# Designing a minibinder for a TniB family NTP-binding protein

A methionine offers its flexible, greasy side chain from a loop of the target, a TniB family NTP-binding protein from Burkholderiales. Nearby lie charged helices and a loop containing proline and glycine.

Target sequence: MSNQTSPAKDAYAHLNERARGLAGKSDDSRIYAIREGAWLGYKDAKRIIGRMEELLAYPRITRMPNLLLVAPSFNGKTSILRRFVSEHLPVLDPAGEVTICPVIMVESPPKPDISDFYTRILDALMTPYKPTASVQEKYSQIKRLFRQMDVRMLIVDEIHHLIAGSLNRQQEFRNALKNLGNETMVCIVAAGIEDAYNAFNTDPQMSSRFTPEELR

Starting minibinder, 94 residues: MAFRILIILIIKYLSKKISIKEFANELKKYIKHSKISKSKKKWLKKLLKKLEKEGIKGLIKELKKNKEFKKYLKKVAKRNVFYRDLLEEIEKVD

Backbone model:
């Protein structure tokens, strides 16, 4: 834990100021609205980034630790996640093959749709796939690519979208998420509003695997 | 594939992780070592010249002339929050 604090702190402080500039003029109002509508303290941001650095460095085991990030709407949680991703960009060999892609970030589908979820993961890997591929074919491709690119963490933002469906579909998606983490040995960081916490907390397999962290 | 490396390098540049010189060097390495067609290497060499002569905006202007790249960029920006804001900056370049 102590060996990960110094570079992350410097990068966080610099990136936070740069993120406001990189959001550009068209994005400035969104950033300021998040700050004005929900205070996001530097201490909370540093704590969450530190936890994610710990997860990223965690040795591969069958039951990887996961994080459930709970935040109110418009509080800047996505900005924190994007900052973390920007510090862990892919590494390429000279032939252009990705040798390390430590972090993948996706948005949850608007409903609990496993096929759409897998498509979003494949899109984030920027890898071609057959439009007609089955759910099972997409999953097999994800497992292969996660191994080939040494993926260590999957960030799933807006996880609360997945409670918009039936309870059966929610359970199917949660099972798929659990199986993905187990079989690929990646840490999963799910981020959403309080509704996501309630959904995960009522499933003992999810609550035992996802440590909640709250952003106020 | 060639679109993937270009997007990754653009993101690294815009995130201040590499310089224009480093960007050009990585693209030169890719052209030399990749197993892509001669026509794709010729296209990448044109992009490299634009990058060296006109900087990132010149590269992006030339890159956007490729219809397949425009389609790919819209797809990635639609479904990936992290890349959406950065790729929207790419779309603004005329």
């Amino acid at each position: 834990m102590s060996n990960q604090t110094s570079p992350a702190k410097d990068a966080y402080a610099h990136l936070n100021e740069r993120a406001r500039g990189l959001a550009g003029k068209s994005d400035d109002s969104r950033i300021y609205a998040i700050r004005e509508g929900a205070w996001l303290g530097y201490k909370d941001a540093k704590r969450i980034i530190g936890r994610m650095e710990e997860l990223l460095a965690y040795p591969r085991i069958t039951r990887m630790p996961n994080l459930l990030l709970v935040a109110p709407s418009f509080n800047g949680k996505t900005s924190i996640l994007r900052r973390f991703v920007s510090e862990h960009l892919p590494v390429l060999d000279p032939a252009g093959e990705v040798t390390i892609c430590p972090v993948i970030m996706v948005e949850s589908p608007p409903k609990p749709d496993i096929s759409d979820f897998y498509t979003r993961i494949l899109d984030a890997l920027m890898t071609p796939y057959k439009p007609t591929a089955s759910v099972q074919e997409k999953y097999s491709q994800i497992k292969r690519l996660f191994r080939q690119m040494d993926v260590r963490m999957l960030i799933v933002d807006e996880i609360h979208h997945l409670i918009a469906g039936s309870l059966n579909r929610q359970q199917e998606f949660r099972n798929a998420l659990k199986n993905l983490g187990n079989e690929t040995m990646v840490c999963i960081v799910a981020a959403g509003i309080e509704d996501a916490y309630n959904a995960f907390n009522t499933d003992p397999q999810m609550s035992s695997r996802f440590t909640p962290e709250e952003l106020r | 594939m060639a679109f993937r490396i270009l997007i990754i390098l653009i993101i690294k540049y815009l995130s201040k992780k590499i310089s224009i010189k480093e960007f050009a060097n990585e693209l030169k390495k890719y052209i030399k070592h990749s197993k892509i067609s001669k026509s794709k290497k010729k296209w990448l060499k044109k992009l490299l010249k634009k990058l060296e002569k006109e900087g990132i905006k010149g590269l992006i202007k030339e890159l956007k002339k490729n219809k397949e790249f425009k389609k790919y960029l819209k797809k990635v920006a639609k479904r990936n929050v992290f890349y959406r804001d950065l790729l929207e900056e790419i779309e603004k370049v005329d």

Every structure and effect on binding here is computed rather than measured. Each variant is built on the current lead and compared with it, beginning with the starting design. Target residues are labelled as such, and all others belong to the binder.

## Lysine in place of Arg84

The starting design has no reliable placement on the target, so Arg84 has no assignable contacts. The variant scores about the same and is set aside. Lys84 keeps the positive charge but finds no lasting partner.

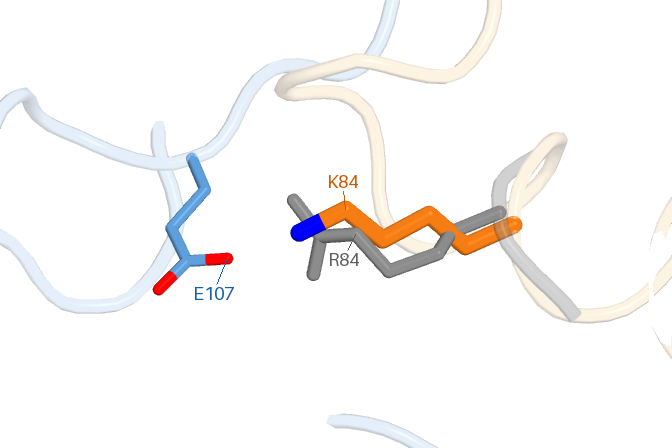
Lysine in place of Arg84 near target Glu107, with the old side chain gray, the new one orange and target residues blue. Only one of the repeated predictions is pictured each time, with dashes for its possible hydrogen bonds; some don't hold up in repeat predictions, and the text doesn't count them.

## Lysine in place of Arg4

Arg4, in the first helix, likewise has no defined contacts. This mutation brings a predicted gain, and the variant becomes the current lead. Lys4 hydrogen-bonds to the backbone of target Leu125 and rests against target Met126, suggesting that its amine and hydrocarbon stem both suit this loop.

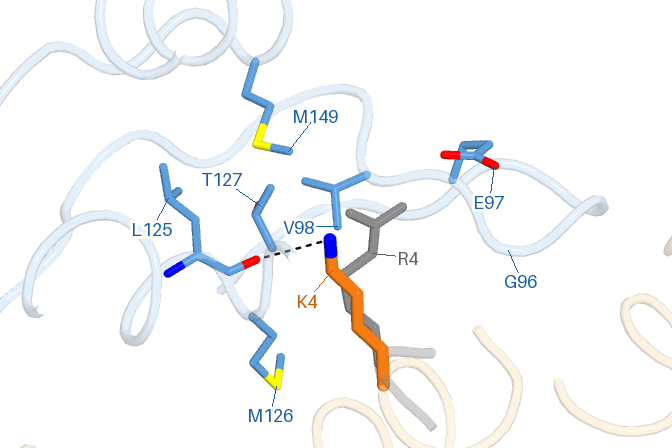
Lysine in place of Arg4, with target Leu125 and Met126.

## Valine in place of Leu14, histidine in place of Tyr30

Leu14 makes no consistent contact, while Tyr30 lies against target Ala95 and Gly96. The variant scores below the lead and is dropped. Its placement becomes uncertain. The smaller histidine may cover the loop less well, but valine could also be responsible.

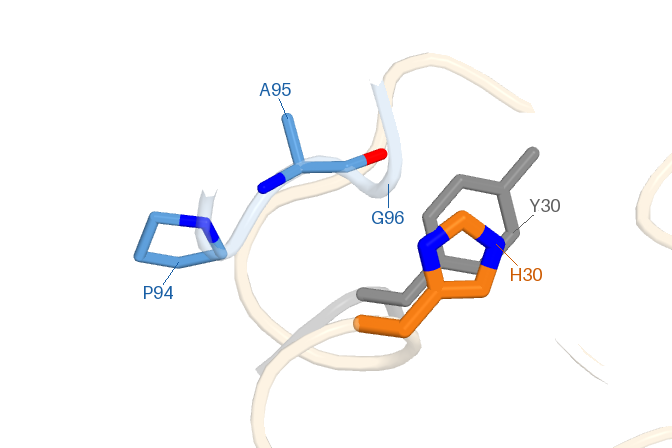
Histidine in place of Tyr30, with target Pro94, Ala95 and Gly96.

## Glutamate in place of Lys4, lysine in place of Glu89

Lys4 engages target Leu125 and Met126, and Glu89 has no regular partner. Predicted affinity is lower, so the lead stays. No dependable pose emerges. Glutamate cannot donate lysine's hydrogen bond, a plausible cause that this pair does not isolate.

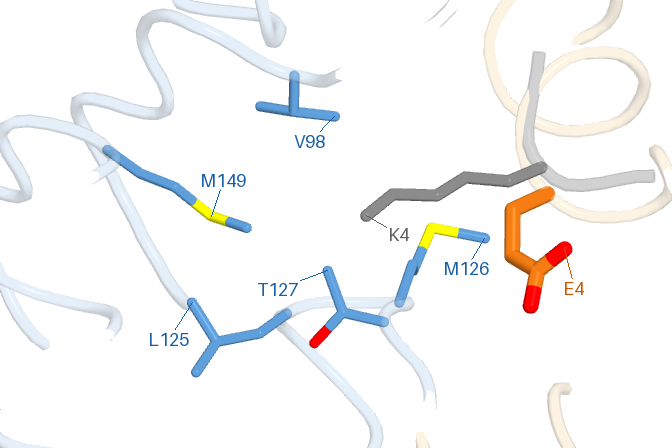
Glutamate in place of Lys4, with target Leu125, Met126 and Thr127.

## Arginine in place of Glu26

Glu26, in the second helix, has no stable contact with the target. Reversing its charge is predicted to weaken binding, and the mutation is discarded. The binder's position becomes unclear, which the contacts do not explain.

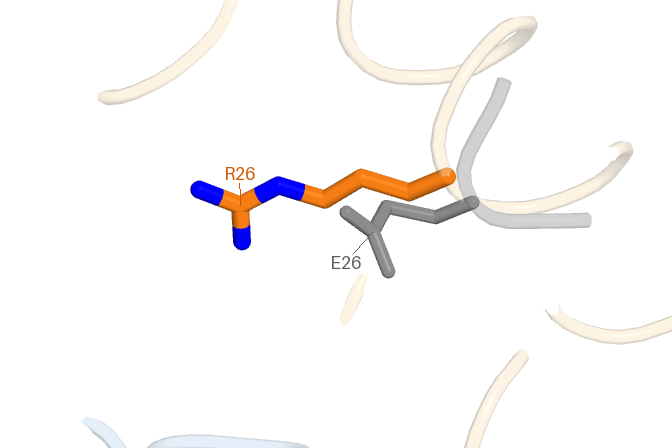
Arginine in place of Glu26, with no target residue close enough to show.

## Lysine in place of Glu88

Glu88, in the sixth helix, sits near the like charge of target Asp28. The variant scores level with the lead and is not kept. Lys88 finds no partner, and Tyr83 stops packing against target Ala124. Removing the repulsion apparently brings no net benefit.

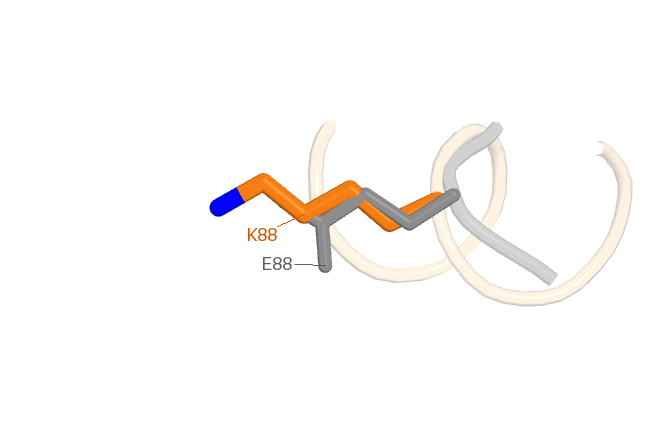
Lysine in place of Glu88, with the old binder overlaid on the new pose and no target residue in range.

## Glycine in place of Lys12

Lys12, in the first helix, leans on target Leu89 and hydrogen-bonds to the backbone of target Pro90. The predicted loss is large, and the lead stands. The variant has no trustworthy pose, probably because glycine removes the contacting side chain and may loosen the helix.

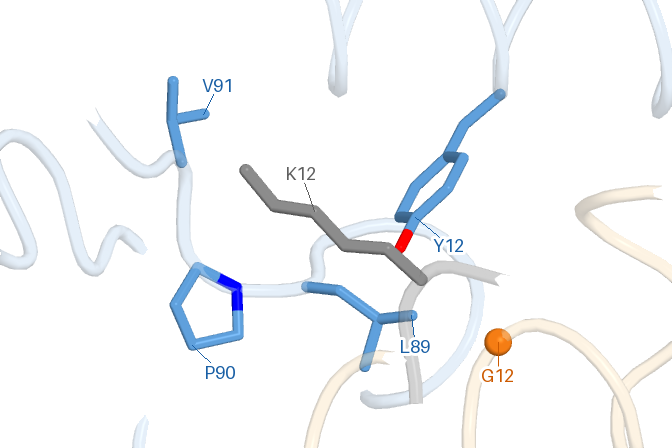
Glycine in place of Lys12, with target Leu89 and Pro90.

## Glutamine in place of Leu14

Leu14 lies in the same helix without a steady hold on the target. The variant scores above the lead and replaces it. Gln14 has no partner either. Elsewhere, Val81 gains packing against target Met105, Asn80 loses its hydrogen bond to that residue, and Tyr83 lets go of target Ala124. The benefit seems indirect, and these shifts do not clearly account for it.

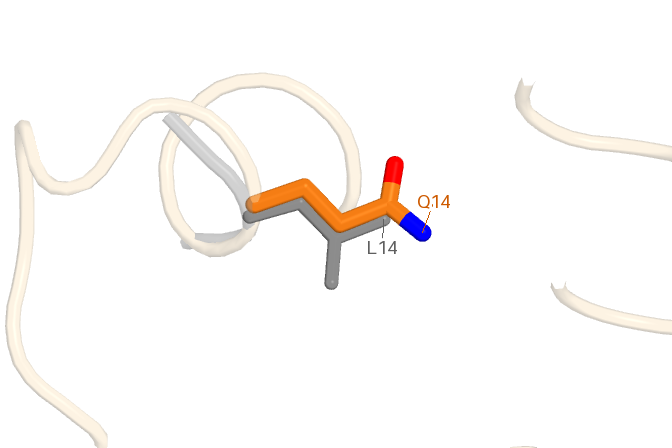
Glutamine in place of Leu14, with no target residue near enough to draw.

## Histidine in place of Lys75, isoleucine in place of Phe82

Lys75, in the fifth helix, has no lasting contact, while Phe82, in the sixth, lies against target Arg82, Val85 and Ser86. The variant is expected to be a far stronger binder and becomes the current lead.

Ile82 keeps target Arg82 and Val85, and His75 grazes target Asp123 and Tyr129. Tyr72 now meets target Met126, Arg79 forms a salt bridge with target Asp123, and Asn80 regains its hydrogen bond. The smaller isoleucine may let both helices settle, though neither mutation can be credited alone.

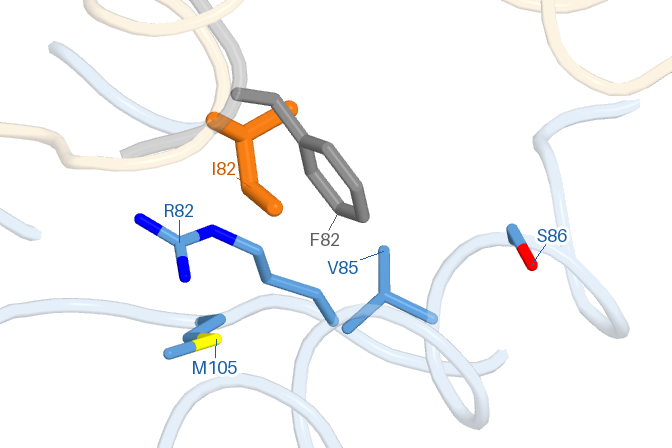
Isoleucine in place of Phe82, with target Arg82, Val85, Ser86 and Met105.

## Glutamate in place of His33

His33, in the second helix, rests on target Pro94. Predicted affinity is essentially unchanged, and histidine stays. Glu33 makes the same contact, which suggests that this packing needs no ring.

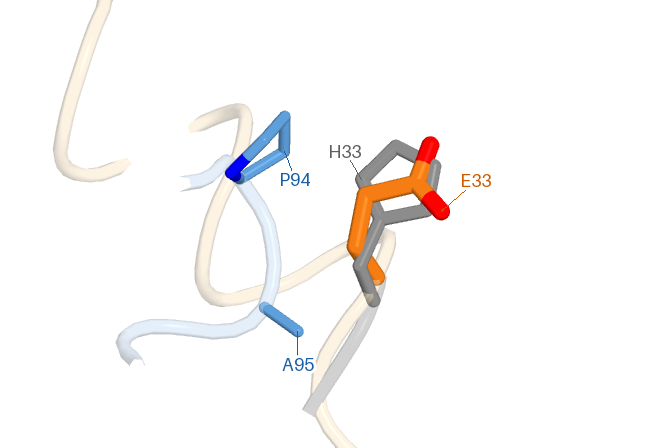
Glutamate in place of His33, with target Pro94 and Ala95.

## Lysine in place of Arg79 and Glu88, asparagine in place of Asp94

Arg79 pairs with target Asp123. It also packs against target Arg120, despite their like charges, and makes a backbone hydrogen bond with it. Glu88 and Asp94 lack steady contacts. The variant scores far below the lead and is rejected.

Lys79 stays against target Arg120 but loses the hydrogen bond and switches its salt bridge to target Asp116. The other new residues find no partners, making position 79 the likeliest, though unproven, cause.

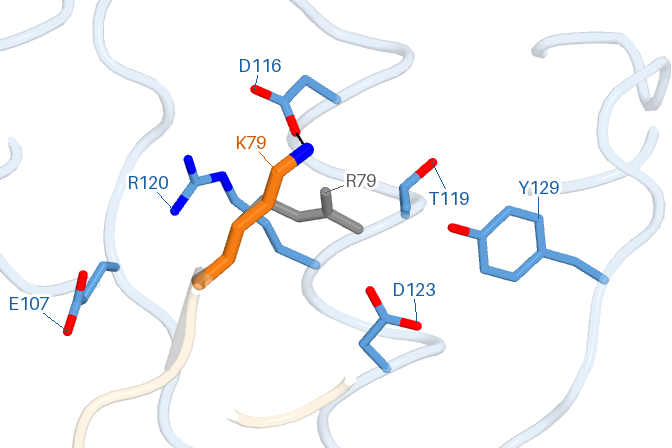
Lysine in place of Arg79, with target Asp116, Arg120 and Asp123.

## Phenylalanine in place of Tyr72, isoleucine in place of Val81, lysine in place of Glu88

Tyr72 touches target Met126. Val81 sits against target Thr78 and Met105, with a backbone hydrogen bond to target Glu107, and Glu88 remains unpaired. Together the mutations are predicted to strengthen binding, and all are carried forward.

Phe72 stays on target Met126, Ile81 moves onto target Arg82, and Lys88 has no partner. Ile5 also reaches target Gly96, and His75 hydrogen-bonds to target Asp123. Since Lys88 alone is neutral in an earlier lead, the hydrophobic mutations probably matter more.

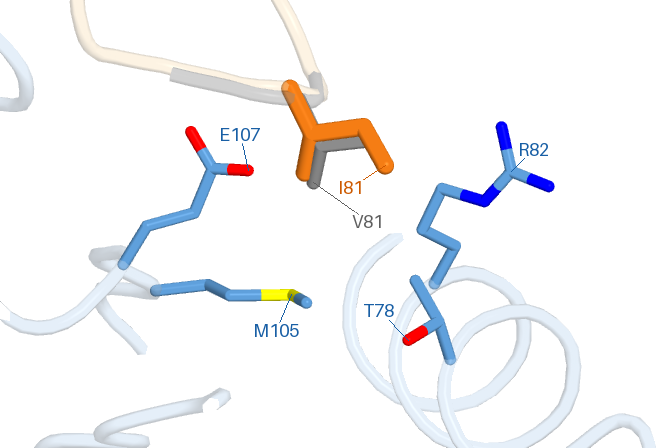
Isoleucine in place of Val81, with target Thr78, Arg82, Met105 and Glu107.

## Arginine in place of Lys4

Lys4 still holds target Leu125 and Met126. The reversal scores about even with the lead, so lysine remains. Arg4 keeps the methionine packing and trades the backbone hydrogen bond for a salt bridge with target Glu97. Lysine's earlier advantage therefore seems to depend on the rest of the binder.

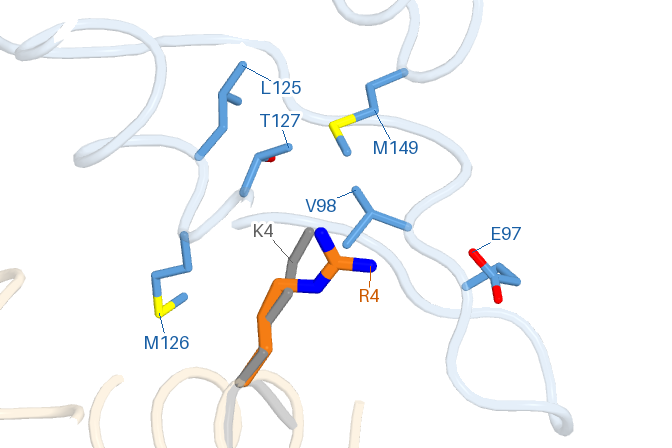
Arginine in place of Lys4, with target Glu97, Leu125 and Met126.

## Glutamate in place of Lys12, aspartate in place of Ser15, lysine in place of Arg84

Lys12 engages target Leu89 and Pro90, Ser15 brushes target Ser86 and Leu89, and Arg84 forms a salt bridge with target Glu107. Predicted affinity is much lower, and the variant is dropped.

Asp15 and Lys84 preserve the old contacts, but Glu12 loses the hydrogen bond to target Pro90. Ile5 and Lys29 also slip off target Gly96 and Pro94, respectively. As with glycine, the missing donor at position 12 is a likely contributor.

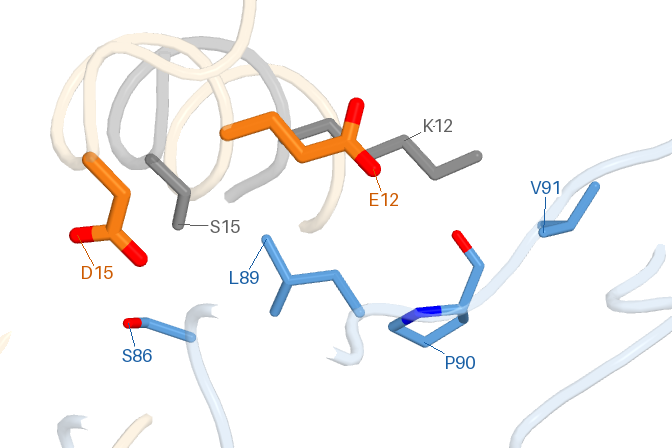
Glutamate in place of Lys12 and aspartate in place of Ser15, with target Ser86, Leu89 and Pro90.

## Lysine in place of Asn80

Asn80, in the loop between the fifth and sixth helices, hydrogen-bonds to the backbone of target Met105. A large predicted loss follows, and asparagine stays. The variant cannot be placed reliably. A short amide probably fits against this target strand in a way that long, charged lysine cannot.

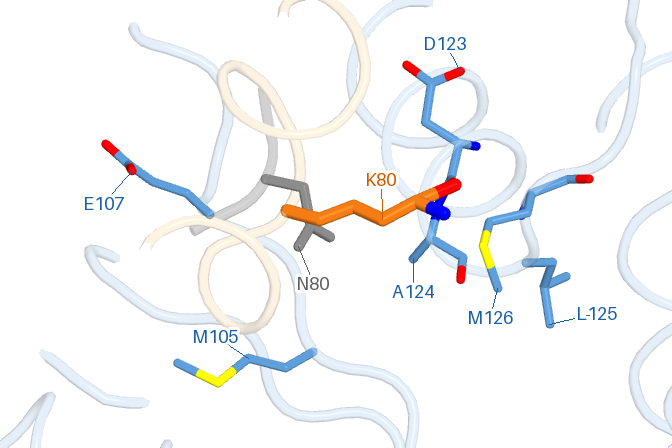
Lysine in place of Asn80, with target Met105, Glu107 and Ala124.

## Glutamate in place of Lys4, arginine in place of Ser15, alanine in place of Asp85

Lys4 contacts target Leu125 and Met126, Ser15 skims target Ser86 and Leu89, and Asp85 lies against target Arg82 in a salt bridge. The variant is expected to be a much weaker binder and is discarded. Its pose is unresolved. Losing both a donor and a charge pair could explain this, but the effects cannot be separated.

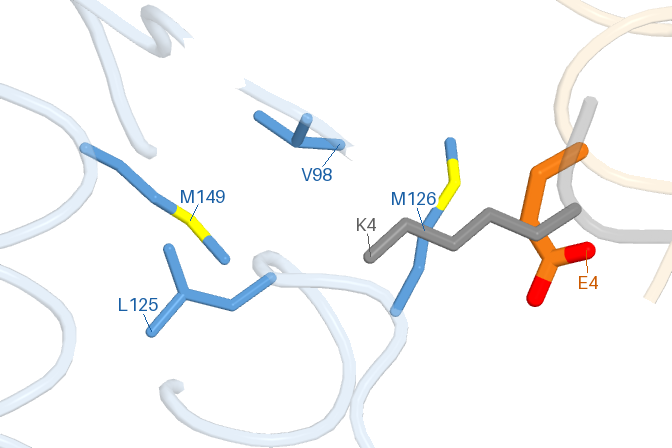
Glutamate in place of Lys4, with target Val98, Leu125, Met126 and Met149.

## Arginine in place of Lys29

Lys29, in the second helix, sits against target Pro94. The mutation leaves predicted binding much the same and is not adopted. Arg29 only just reaches the proline, suggesting that close packing here contributes little.

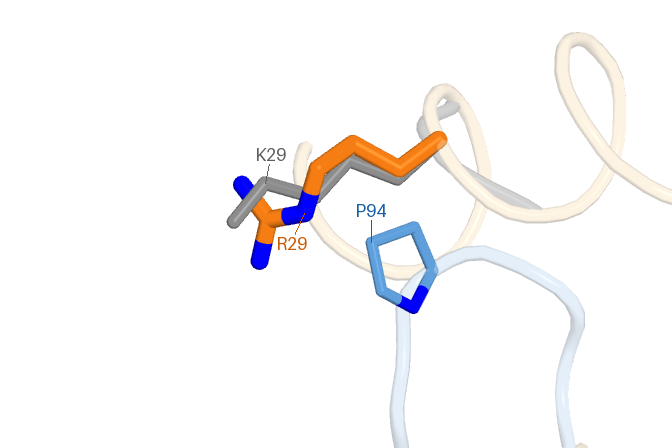
Arginine in place of Lys29, with target Pro94.

## Proline in place of Ser15, glutamate in place of Arg79, arginine in place of Ile82

Ser15 lightly touches target Ser86 and Leu89. In this lead, Arg79 pairs with target Asp116 and lies along target Thr119 and Arg120, while Ile82 covers target Val85 and Met105. The variant scores far below the lead and is rejected.

Glu79 pairs with target Arg120, Arg82 keeps only target Val85, and Pro15 has no steady contact. Ile5, Ile11 and Lys17 lose packing too. Proline may distort the first helix, and arginine may suit the greasy patch poorly, but no cause is isolated.

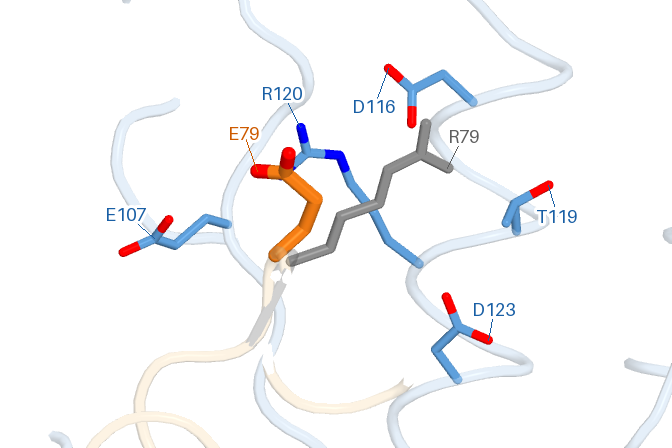
Glutamate in place of Arg79, with target Asp116, Thr119 and Arg120.

## The resulting design

The best design carries Lys4, Gln14, Phe72, His75, Ile81, Ile82 and Lys88. It scores far above the start, and its interface is predicted with confidence.

Final sequence: MAFKILIILIIKYQSKKISIKEFANELKKYIKHSKISKSKKKWLKKLLKKLEKEGIKGLIKELKKNKEFKKFLKHVAKRNIIYRDLLKEIEKVD

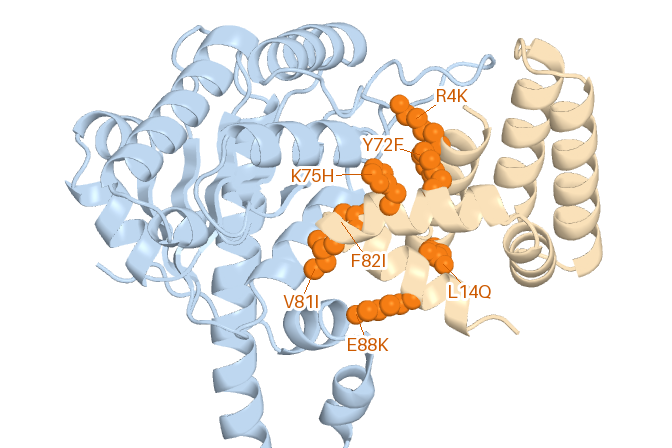
The final complex, with the target pale blue, the binder pale orange and side chains that differ from the start as orange spheres.

## What this target wants from a binder

The predictions favor hydrophobic cover for target Met126, supplied by Ile7, Ile8, Phe72, Val76 and Tyr83. They also favor side chains that hydrogen-bond to the target's backbone. Lys12 and Asn80 have the clearest support, while position 4 accepts lysine or, in the developed interface, arginine.

Evidence from combined mutations points to isoleucine at positions 81 and 82, histidine at 75, arginine at 79 near the target's aspartates, and aspartate at 85 opposite target Arg82. Positions 29 and 33 appear more tolerant.

The predictions argue against glycine at 12, lysine at 80 and arginine at 26. Less directly, they disfavor glutamate at 4 or 12, proline at 15, replacing Arg79, and arginine at 82.